# Nanobody Design Against a Thioredoxin Domain-Containing Protein

The target is a thioredoxin domain-containing protein from Rikenellaceae; the sequence shown may be one domain of it.

Target sequence: MAILAIPLHAQRLVIGERVPDLNITQWLNGAPVSDGKAVMVEFYHSSNPKGAERLAQLDELAKSYGDRLAVIVVTREKDDAVISSLLGGNPSYRVGYDGDGSVFSAFSARYVPYSVIYDKRGRILWVGNPSSLSAADVADIIH

Starting nanobody, numbered sequentially along the chain: EVQLVESGGGLVQAGGSLRLSCVASGITLNSDILAWYRQPPGNERDWVATIFRSLTFYADSVKGRFTVSRDNAKNTLYLQMNSLEPEDTATYYCWDVDRNIWGQGTLVTVSS

Predicted starting complex, target first:
Amino acid sequence: MAILAIPLHAQRLVIGERVPDLNITQWLNGAPVSDGKAVMVEFYHSSNPKGAERLAQLDELAKSYGDRLAVIVVTREKDDAVISSLLGGNPSYRVGYDGDGSVFSAFSARYVPYSVIYDKRGRILWVGNPSSLSAADVADIIH
Amino acid sequence: EVQLVESGGGLVQAGGSLRLSCVASGITLNSDILAWYRQPPGNERDWVATIFRSLTFYADSVKGRFTVSRDNAKNTLYLQMNSLEPEDTATYYCWDVDRNIWGQGTLVTVSS
Repeated sequence: MAILAIPLHAQRLVIGERVPDLNITQWLNGAPVSDGKAVMVEFYHSSNPKGAERLAQLDELAKSYGDRLAVIVVTREKDDAVISSLLGGNPSYRVGYDGDGSVFSAFSARYVPYSVIYDKRGRILWVGNPSSLSAADVADIIH
Repeated sequence: EVQLVESGGGLVQAGGSLRLSCVASGITLNSDILAWYRQPPGNERDWVATIFRSLTFYADSVKGRFTVSRDNAKNTLYLQMNSLEPEDTATYYCWDVDRNIWGQGTLVTVSS
């Protein structure tokens, strides 16, 4: 798990509160279709040694629950190897580029993997390290 | 003035091919991320293909039939469309994703 430095007074995301605006304009494989759906935003960095396994899990979630869940992966990296890992399998999740780090900061992403799940009205349902989340857990969360 | 201009659309029979061009003027088309989108009649814009430097990615509905490429010497992004189907009927737009600049679109009509 990579640790990112942030200011001590940065706000934490709290379950039940409104999620920050997801201000991404640069979508690498198309913008997500999120209207009327729950959203899972996962923050990615190539330093995660289990990154490929996690991306495969996210692709499966996007395929299995696409009617109810938009799955978004956020990256700050533009290395060819990183982009190939994110997109090379033609995944069903959508990849957004956060080059200046403003989305990482707004979501308080201090480590990876880090995920935020929110409902169609923008209420935070879950936040944290998704390594222990199963597909069944995600399905229960977005009910 | 900075512009992207698509051309090469038209009427084609199912099974046919078209090559779309997107020519940039006022800028050098050197962005890392360039894309093609399409808007079918009465629908929203759908992603078609992305070229990231030398890497290419495609929507499932066009994979194996469409090829995105770039020619830096001609300041042009291309979309080669083969084995066209009536469902490919749309206005096709190029997009410089890094600069957030869209072209005006070129209409492709595929008849059965």

Both the complexes and the verdicts on binding described here are computed from predicted structures and the scores of their interfaces; nothing has been measured.

## The CDR3 tip: positions 97 and 98

The first mutant is p.Val97Gln/Asp98Thr, two neighbouring replacements in CDR3. In the starting design, Val97 packs against the target's Gln26. Asp98 hydrogen-bonds to Gln26 and forms a salt bridge with the target's Lys78.

Relative to the starting design, p.Val97Gln/Asp98Thr greatly strengthens the predicted association with the target, and it becomes the working design, the best so far and the basis for the next change. The backbone of Gln97 now hydrogen-bonds to Thr25, while its side chain hydrogen-bonds to the backbone of Thr25 and Trp27. Thr98 keeps a hydrogen bond to Gln26 but gives up the salt bridge. Elsewhere, binder residue Ile33 gains contacts with Gln26 and Tyr97, Tyr37 gains a hydrogen bond to the backbone of Ala31, and Arg53 loses one to the backbone of Lys78. A likely reason is that a long polar side chain suits the exposed backbone of this target loop, though the pair does not show how much each replacement contributes.

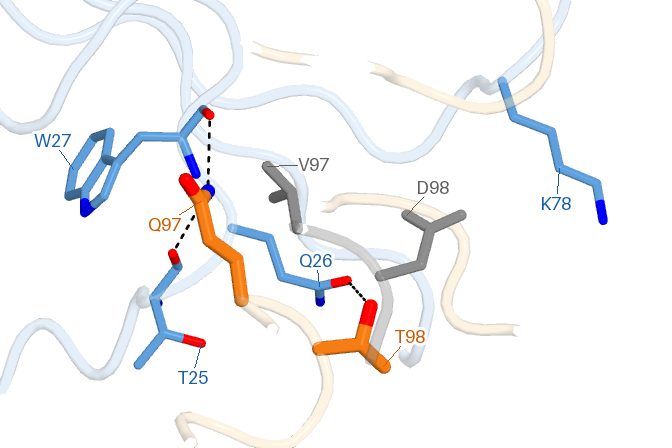
p.Val97Gln/Asp98Thr beside target residues Thr25, Gln26, Trp27 and Lys78, with the old side chains in gray, the new ones in orange and the target's residues in blue. These views use one predicted model apiece and draw its polar contacts as dashes; the text counts only contacts that most of the models share.

The next mutant, p.Gln97Gly, removes the side chain that has just been introduced, and with it the group that hydrogen-bonds to the backbone of Thr25 and Trp27.

What p.Gln97Gly does, basically, is reduce predicted binding, so the working design keeps Gln97. Gly97 only grazes Gln26, and the backbone hydrogen bond to Thr25 disappears too. The loss spreads: Thr98 no longer hydrogen-bonds to Gln26, Tyr37 loses its bond to the backbone of Ala31, and Arg53 no longer packs against Lys78. Glycine has no side chain with which to replace the missing hydrogen bonds, which probably accounts for at least part of the decline.

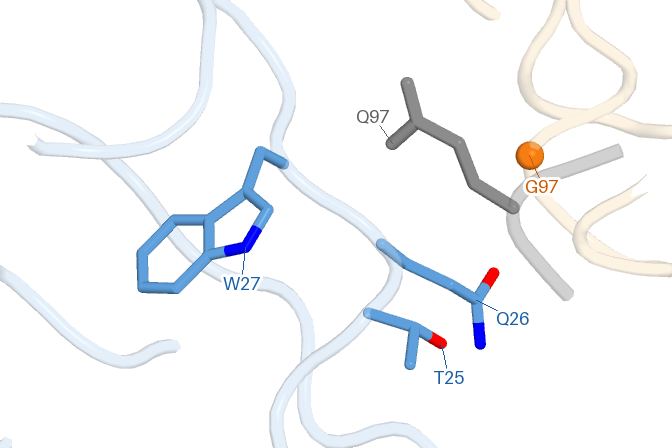
p.Gln97Gly at the target loop formed by Thr25, Gln26 and Trp27.

## The CDR2 edge and the start of CDR3: positions 58 and 95

p.Tyr58His changes a CDR2 residue at the margin of the interface. Tyr58 makes only slight contact with the target's Asn90.

After p.Tyr58His, the binder likely binds about as before, and the working design stays unchanged. His58 has the same marginal contact with Asn90. With so little interaction to begin with, the exchange of one ring for another probably has little to disturb.

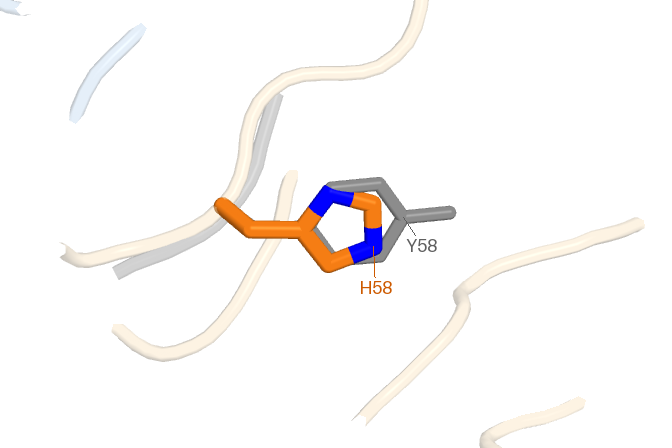
p.Tyr58His at the edge of CDR2, where no target residue lies close enough to be drawn.

p.Trp95Tyr replaces one aromatic residue of CDR3 with a smaller one. Trp95 packs against Thr25 and Trp27 in the target loop.

Relative to the working design, p.Trp95Tyr weakens the predicted association with the target, so Trp95 is retained. Tyr95 has only a light contact with Thr25 and none with Trp27. Gln97 loses its hydrogen bonds with Thr25, and Tyr37 again loses its bond to the backbone of Ala31. Tyrosine is aromatic but smaller than tryptophan, so it probably offers too little surface to hold this stretch of loop.

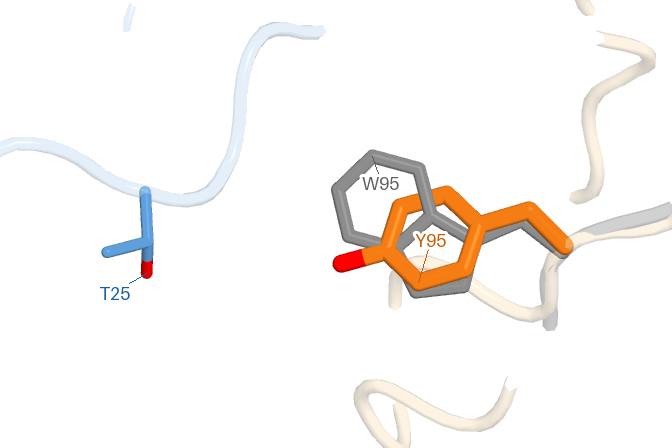
p.Trp95Tyr near the target's Thr25, with the old binder laid onto the new pose.

## CDR1 and the start of CDR2: positions 33 and 50

p.Ile33Val trims a nonpolar CDR1 side chain. Ile33 packs against the target's Gln26, Leu28 and Tyr97.

What p.Ile33Val does, basically, is boost predicted binding, and Val33 enters the working design. Val33 still packs against Gln26 and Leu28 but no longer against Tyr97. The contacts therefore do not explain the gain, since the better-ranked residue touches less of the target. The smaller side chain may simply fit with less crowding, but that remains a guess.

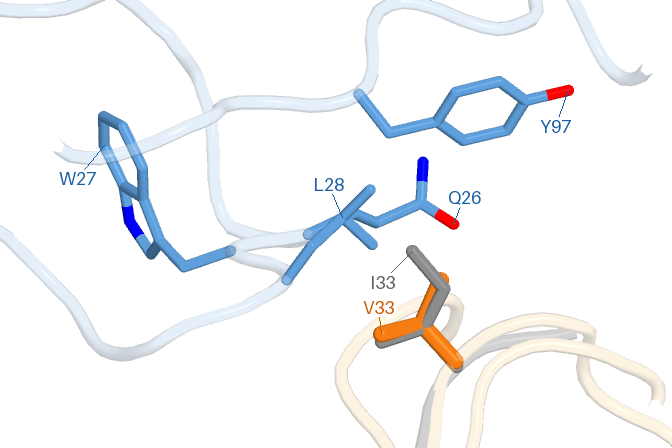
p.Ile33Val beside target residues Gln26, Trp27, Leu28 and Tyr97.

p.Thr50Phe puts a large aromatic ring in place of a small polar residue in CDR2. Thr50 packs against the target's Leu28 and hydrogen-bonds to its backbone.

After p.Thr50Phe, the binder likely binds far more loosely, and the working design keeps Thr50. The model finds no dependable placement for this mutant, so no new contacts can be read from it. The probable difficulty is size: phenylalanine is much bulkier than threonine and may not fit where Thr50 meets Leu28.

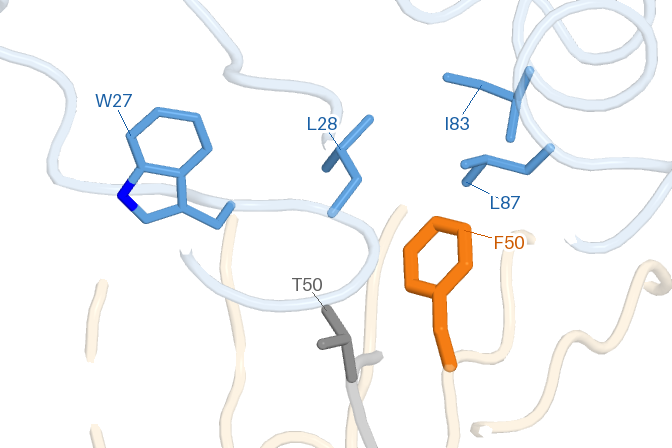
p.Thr50Phe in the region of target residues Trp27, Leu28, Ile83 and Leu87.

## The end of CDR3 and the charged part of CDR2: positions 100, 50 and 53

p.Asn100Tyr enlarges a residue near the end of CDR3. Asn100 packs against the target's Thr25.

Relative to the working design, p.Asn100Tyr greatly weakens the predicted association with the target, and Asn100 stays. Tyr100 has no lasting contact with the target, so the extra ring brings no new interaction and the packing on Thr25 is lost. Asparagine is considerably smaller, and the space beside Thr25 may not admit a side chain as large as tyrosine.

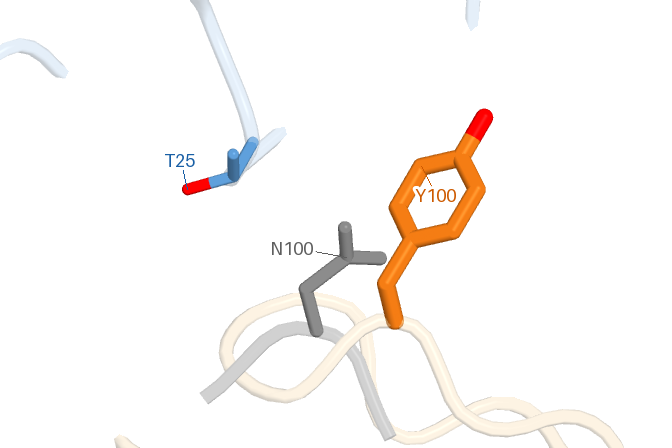
p.Asn100Tyr near the target's Thr25.

p.Thr50Ala/Arg53Asp makes two replacements in CDR2. Thr50 packs against Leu28 and hydrogen-bonds to its backbone, while Arg53 forms a salt bridge with the target's Asp80.

What p.Thr50Ala/Arg53Asp does, basically, is sharply reduce predicted binding, so neither replacement is carried forward. The predicted pose is too uncertain to supply new contacts. Arg53Asp places a negative charge where a positive one had faced Asp80, and repulsion between like charges is a plausible cause. Because Thr50 changes at the same time, the mutant cannot assign the loss to either position.

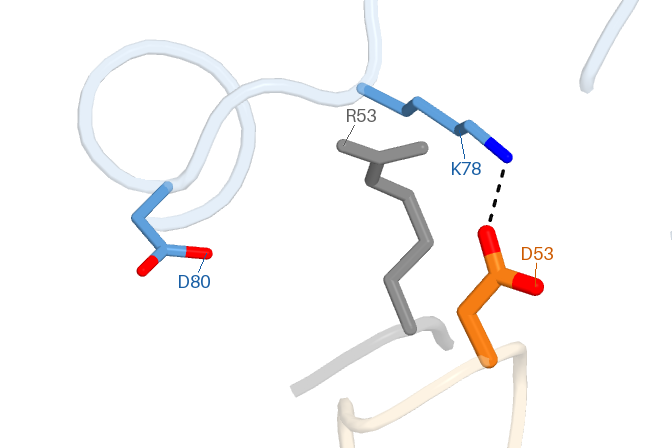
The Arg53Asp replacement of this double mutant, with target residues Lys78 and Asp80.

## The nonpolar side of CDR2: positions 57 and 52

p.Val33Ile/Phe57Glu restores the earlier isoleucine in CDR1 and places a charged residue in CDR2. Val33 packs against Gln26 and Leu28; Phe57 packs against Ile83 and Leu87 on a target helix.

After p.Val33Ile/Phe57Glu, the binder likely binds far more loosely, and the working design keeps Val33 and Phe57. The complex is not predicted with enough certainty to describe new contacts. Ile33 belonged to an earlier working design that was only moderately inferior, so the severe loss is hard to attribute to that reversal alone. A negative charge beside Ile83 and Leu87 is the likelier problem, although this mutant does not isolate it.

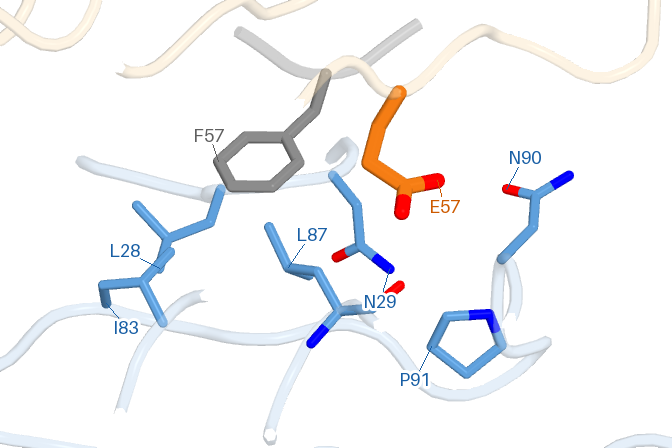
The Phe57Glu replacement of this double mutant, near target residues Leu28, Asn29, Ile83, Leu87, Asn90 and Pro91.

p.Phe52Tyr/Gln97Thr alters CDR2 and CDR3 together. Phe52 packs against Leu28, Ile83 and Tyr97. Gln97 packs against Gln26, its backbone hydrogen-bonds to Thr25, and its side chain hydrogen-bonds to the backbone of Thr25 and Trp27.

Relative to the working design, p.Phe52Tyr/Gln97Thr greatly weakens the predicted association with the target, and both original residues remain. Tyr52 gains a hydrogen bond to the backbone of Lys78 and still packs against Ile83, but it leaves Leu28 and Tyr97. Thr97 keeps the backbone hydrogen bond and the packing on Gln26, yet loses the side-chain hydrogen bonds. Val33 also leaves Gln26, and Ser54 loses a hydrogen bond to Asp80. Threonine is shorter than glutamine, which may explain the missing bonds at 97, but the two replacements cannot be ranked by blame.

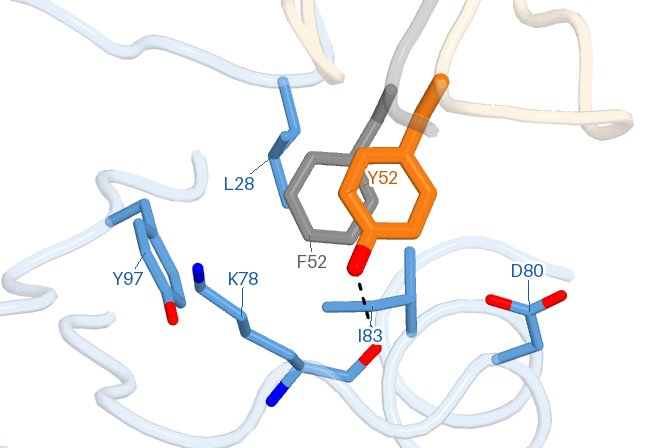
The Phe52Tyr replacement of this double mutant, with target residues Leu28, Lys78, Asp80, Ile83 and Tyr97.

## Across CDR1 and CDR2: positions 32, 50, 57 and 58

p.Asp32Asn/Thr50Val removes a charge from CDR1 and a hydroxyl group from CDR2. In the working design, Asp32 has only a faint contact with Tyr97, while Thr50 packs against Leu28 and hydrogen-bonds to its backbone.

What p.Asp32Asn/Thr50Val does, basically, is leave predicted binding about as it was, and the working design does not change. Asn32 has the same faint contact with Tyr97. Val50 still packs against Leu28 but cannot make the side-chain hydrogen bond. Valine is close to threonine in size, so preserved packing may compensate for that loss, though a small effect at one position could be hidden by the other.

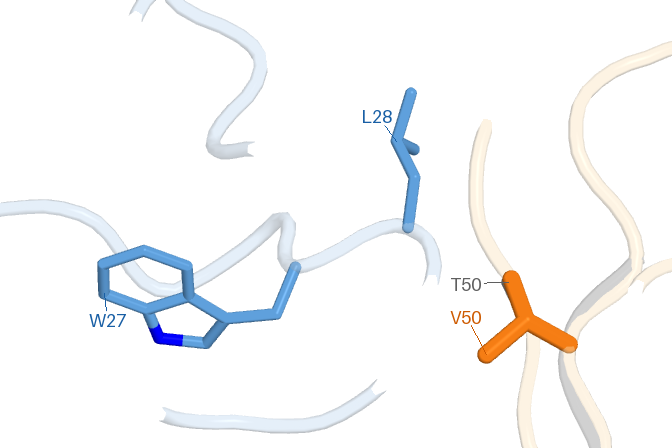
The Thr50Val replacement of this double mutant, beside target residues Trp27 and Leu28.

p.Phe57Asp tests an acidic residue at position 57 without any second change. Phe57 packs against the target's Ile83 and Leu87.

After p.Phe57Asp, the binder likely binds far more loosely, and Phe57 remains in the working design. No trustworthy pose emerges from which to read new contacts. Here the loss belongs to position 57 alone. Aspartate is small and charged, so it probably cannot replace an aromatic ring against two nonpolar side chains.

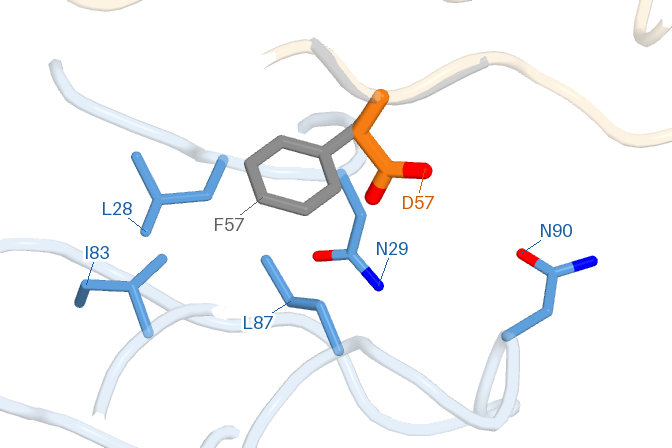
p.Phe57Asp near target residues Leu28, Asn29, Ile83, Leu87 and Asn90, with the variant laid onto the earlier design's pose.

p.Tyr58Ile exchanges the aromatic ring at the CDR2 edge for a branched nonpolar side chain. Tyr58 still has no more than a slight contact with Asn90.

Relative to the working design, p.Tyr58Ile does not noticeably alter the predicted association with the target, and Tyr58 is kept. Ile58 makes no stable contact with the target. The result fits a position that contributes little, since even the loss of its slight contact goes almost unnoticed.

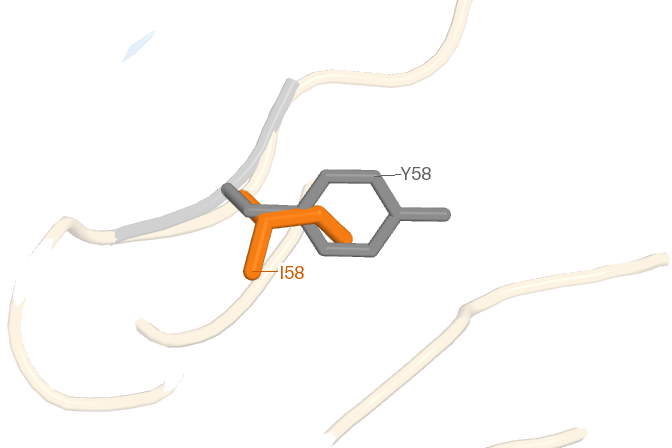
p.Tyr58Ile at the outer edge of CDR2, with no target residue near enough to be drawn.

## CDR3 and CDR1: positions 97 and 32

p.Gln97Asp places a shorter, negatively charged side chain at the CDR3 tip. Gln97 packs against Gln26, hydrogen-bonds through its backbone to Thr25, and uses its side chain to hydrogen-bond to the backbone of Thr25 and Trp27.

What p.Gln97Asp does, basically, is sharply reduce predicted binding, so Gln97 stays. The mutant has no reliable predicted pose, and its contacts remain unknown. Aspartate is polar, but it is shorter than glutamine and charged, so it probably cannot take over the same set of interactions.

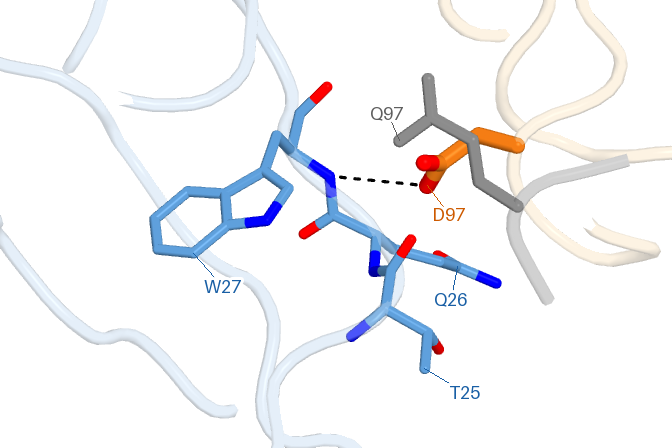
p.Gln97Asp beside target residues Thr25, Gln26 and Trp27.

p.Asp32Thr replaces the acidic residue in CDR1 with a neutral one. Asp32 has only its faint contact with the target's Tyr97.

After p.Asp32Thr, the binder likely binds about as before, and the working design is unchanged. Thr32 has no lasting contact with the target. The negative charge at this position therefore seems to matter little in the present interface.

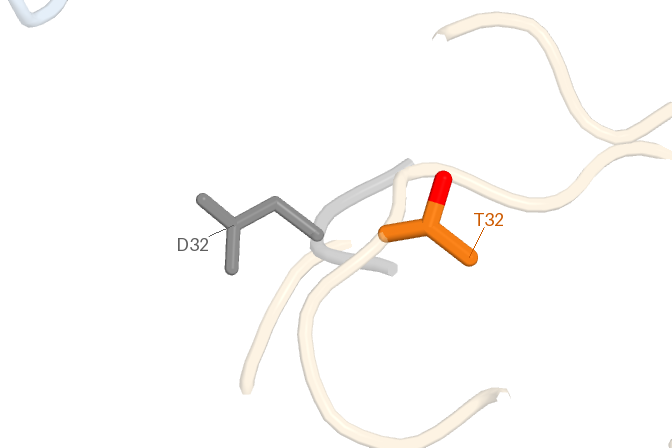
p.Asp32Thr in CDR1, with the old binder laid onto the new pose and no target residue close enough to be drawn.

## The centre of CDR2: position 52

p.Phe52Arg substitutes a long, positively charged side chain for an aromatic one. Phe52 packs against Leu28, Ile83 and Tyr97.

Relative to the working design, p.Phe52Arg greatly weakens the predicted association with the target, and Phe52 is retained. Arg52 does find partners: it forms a salt bridge with Asp80, hydrogen-bonds to the backbone of Lys78 and packs against Ile83. It loses Leu28 and Tyr97, however. The new polar contacts probably do not repay the loss of aromatic packing in this largely nonpolar setting.

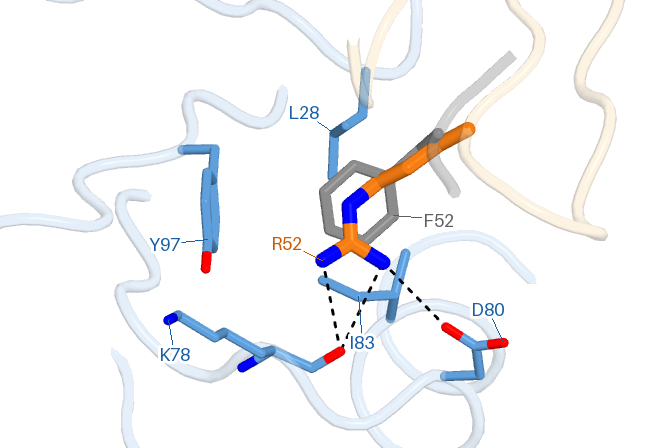
p.Phe52Arg among target residues Leu28, Lys78, Asp80, Ile83 and Tyr97.

p.Phe52Trp keeps an aromatic side chain at position 52 but enlarges it. The residue it replaces, Phe52, packs against Leu28, Ile83 and Tyr97.

What p.Phe52Trp does, basically, is boost predicted binding, and Trp52 enters the working design. It retains all three of those contacts and adds packing against Lys78. Trp95, in CDR3, also gains packing against Trp27. The larger aromatic surface probably covers more of the target without giving up what phenylalanine already provides.

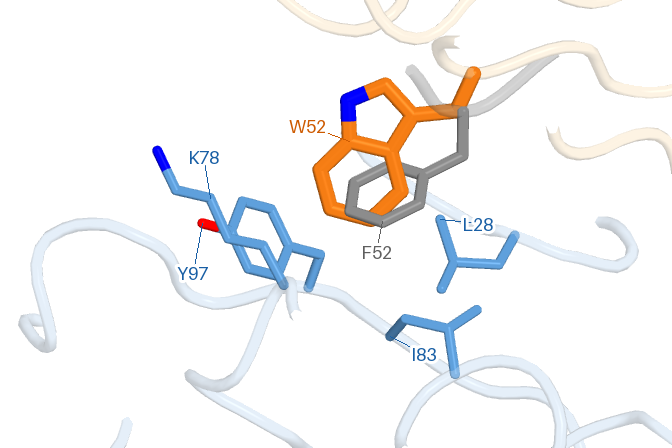
p.Phe52Trp packed among target residues Leu28, Lys78, Ile83 and Tyr97.

p.Trp52Tyr/Gln97Val changes this new tryptophan and the CDR3 glutamine together. Trp52 packs against Leu28, Lys78, Ile83 and Tyr97. Gln97 packs against Gln26, with its backbone hydrogen-bonded to Thr25 and its side chain to the backbone of Trp27.

After p.Trp52Tyr/Gln97Val, the binder likely binds far more loosely, and neither replacement is kept. The model does not place the mutant with confidence, so its contacts cannot be compared. Tyrosine offers less aromatic surface than tryptophan, and valine cannot make glutamine's side-chain hydrogen bond; either change, or both, could contribute.

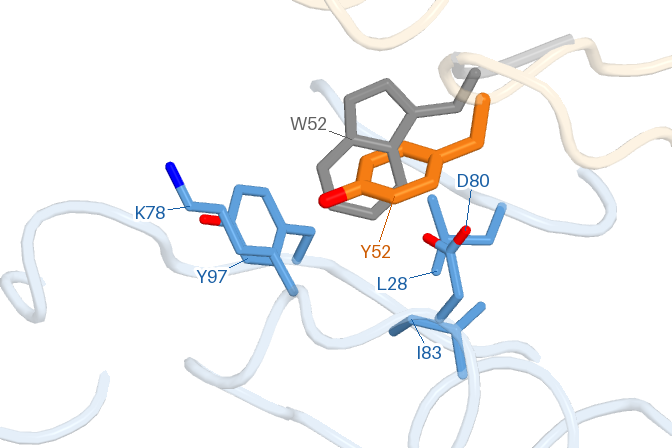
The Trp52Tyr replacement of this double mutant, near target residues Leu28, Lys78, Asp80, Ile83 and Tyr97, with the variant laid onto the earlier design's pose.

## The best design and what the target wants

The best design overall is the working design carrying Val33, Trp52, Gln97 and Thr98. Its predicted binding is far stronger than that of the starting nanobody.

Best design: EVQLVESGGGLVQAGGSLRLSCVASGITLNSDVLAWYRQPPGNERDWVATIWRSLTFYADSVKGRFTVSRDNAKNTLYLQMNSLEPEDTATYYCWDQTRNIWGQGTLVTVSS

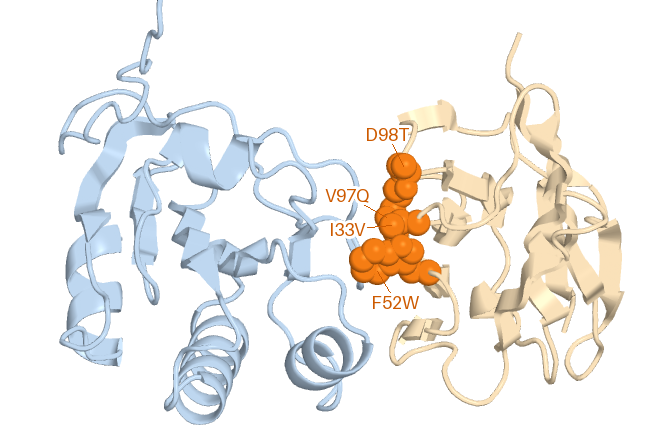
The whole complex of the best design, with the target in pale blue, the binder in pale orange and the side chains that differ from the start as orange spheres.

The predictions favor a binder that combines broad nonpolar packing with a few well-placed polar contacts. In CDR2, position 52 calls for a large aromatic residue: tryptophan is preferred to phenylalanine, and arginine does badly despite its salt bridge. Tyrosine there appears only in double mutants that fail, so its own effect is unsettled. Position 57 wants to keep phenylalanine against Ile83 and Leu87. Aspartate alone is strongly disfavored, and glutamate fares no better in a pair.

In CDR3, position 97 favors glutamine, whose side chain hydrogen-bonds to the target's loop backbone. Glycine is worse and aspartate much worse, while threonine and valine were tried only alongside changes at 52. Thr98 arrives together with Gln97, so its separate value is unknown. Position 95 favors tryptophan over tyrosine, and position 100 favors asparagine over the bulkier tyrosine.

Near Leu28, position 33 favors valine over isoleucine, for reasons the contacts do not reveal. Position 50 needs a modest side chain: threonine serves, valine appears tolerated, and phenylalanine is strongly disfavored. Arg53 has a sensible partner in Asp80, and reversing its charge is best avoided, though that change was tested only together with Thr50Ala.

Positions 32 and 58 are more permissive and could be varied for other purposes at little predicted cost. Trp47, Ser54, Leu55 and Asp60 also touch the target in the final model, but no replacement tests them. The things to avoid are acidic residues at 57 or 97, oversized residues at 50 or 100, and the exchange of aromatic packing at 52 for charge.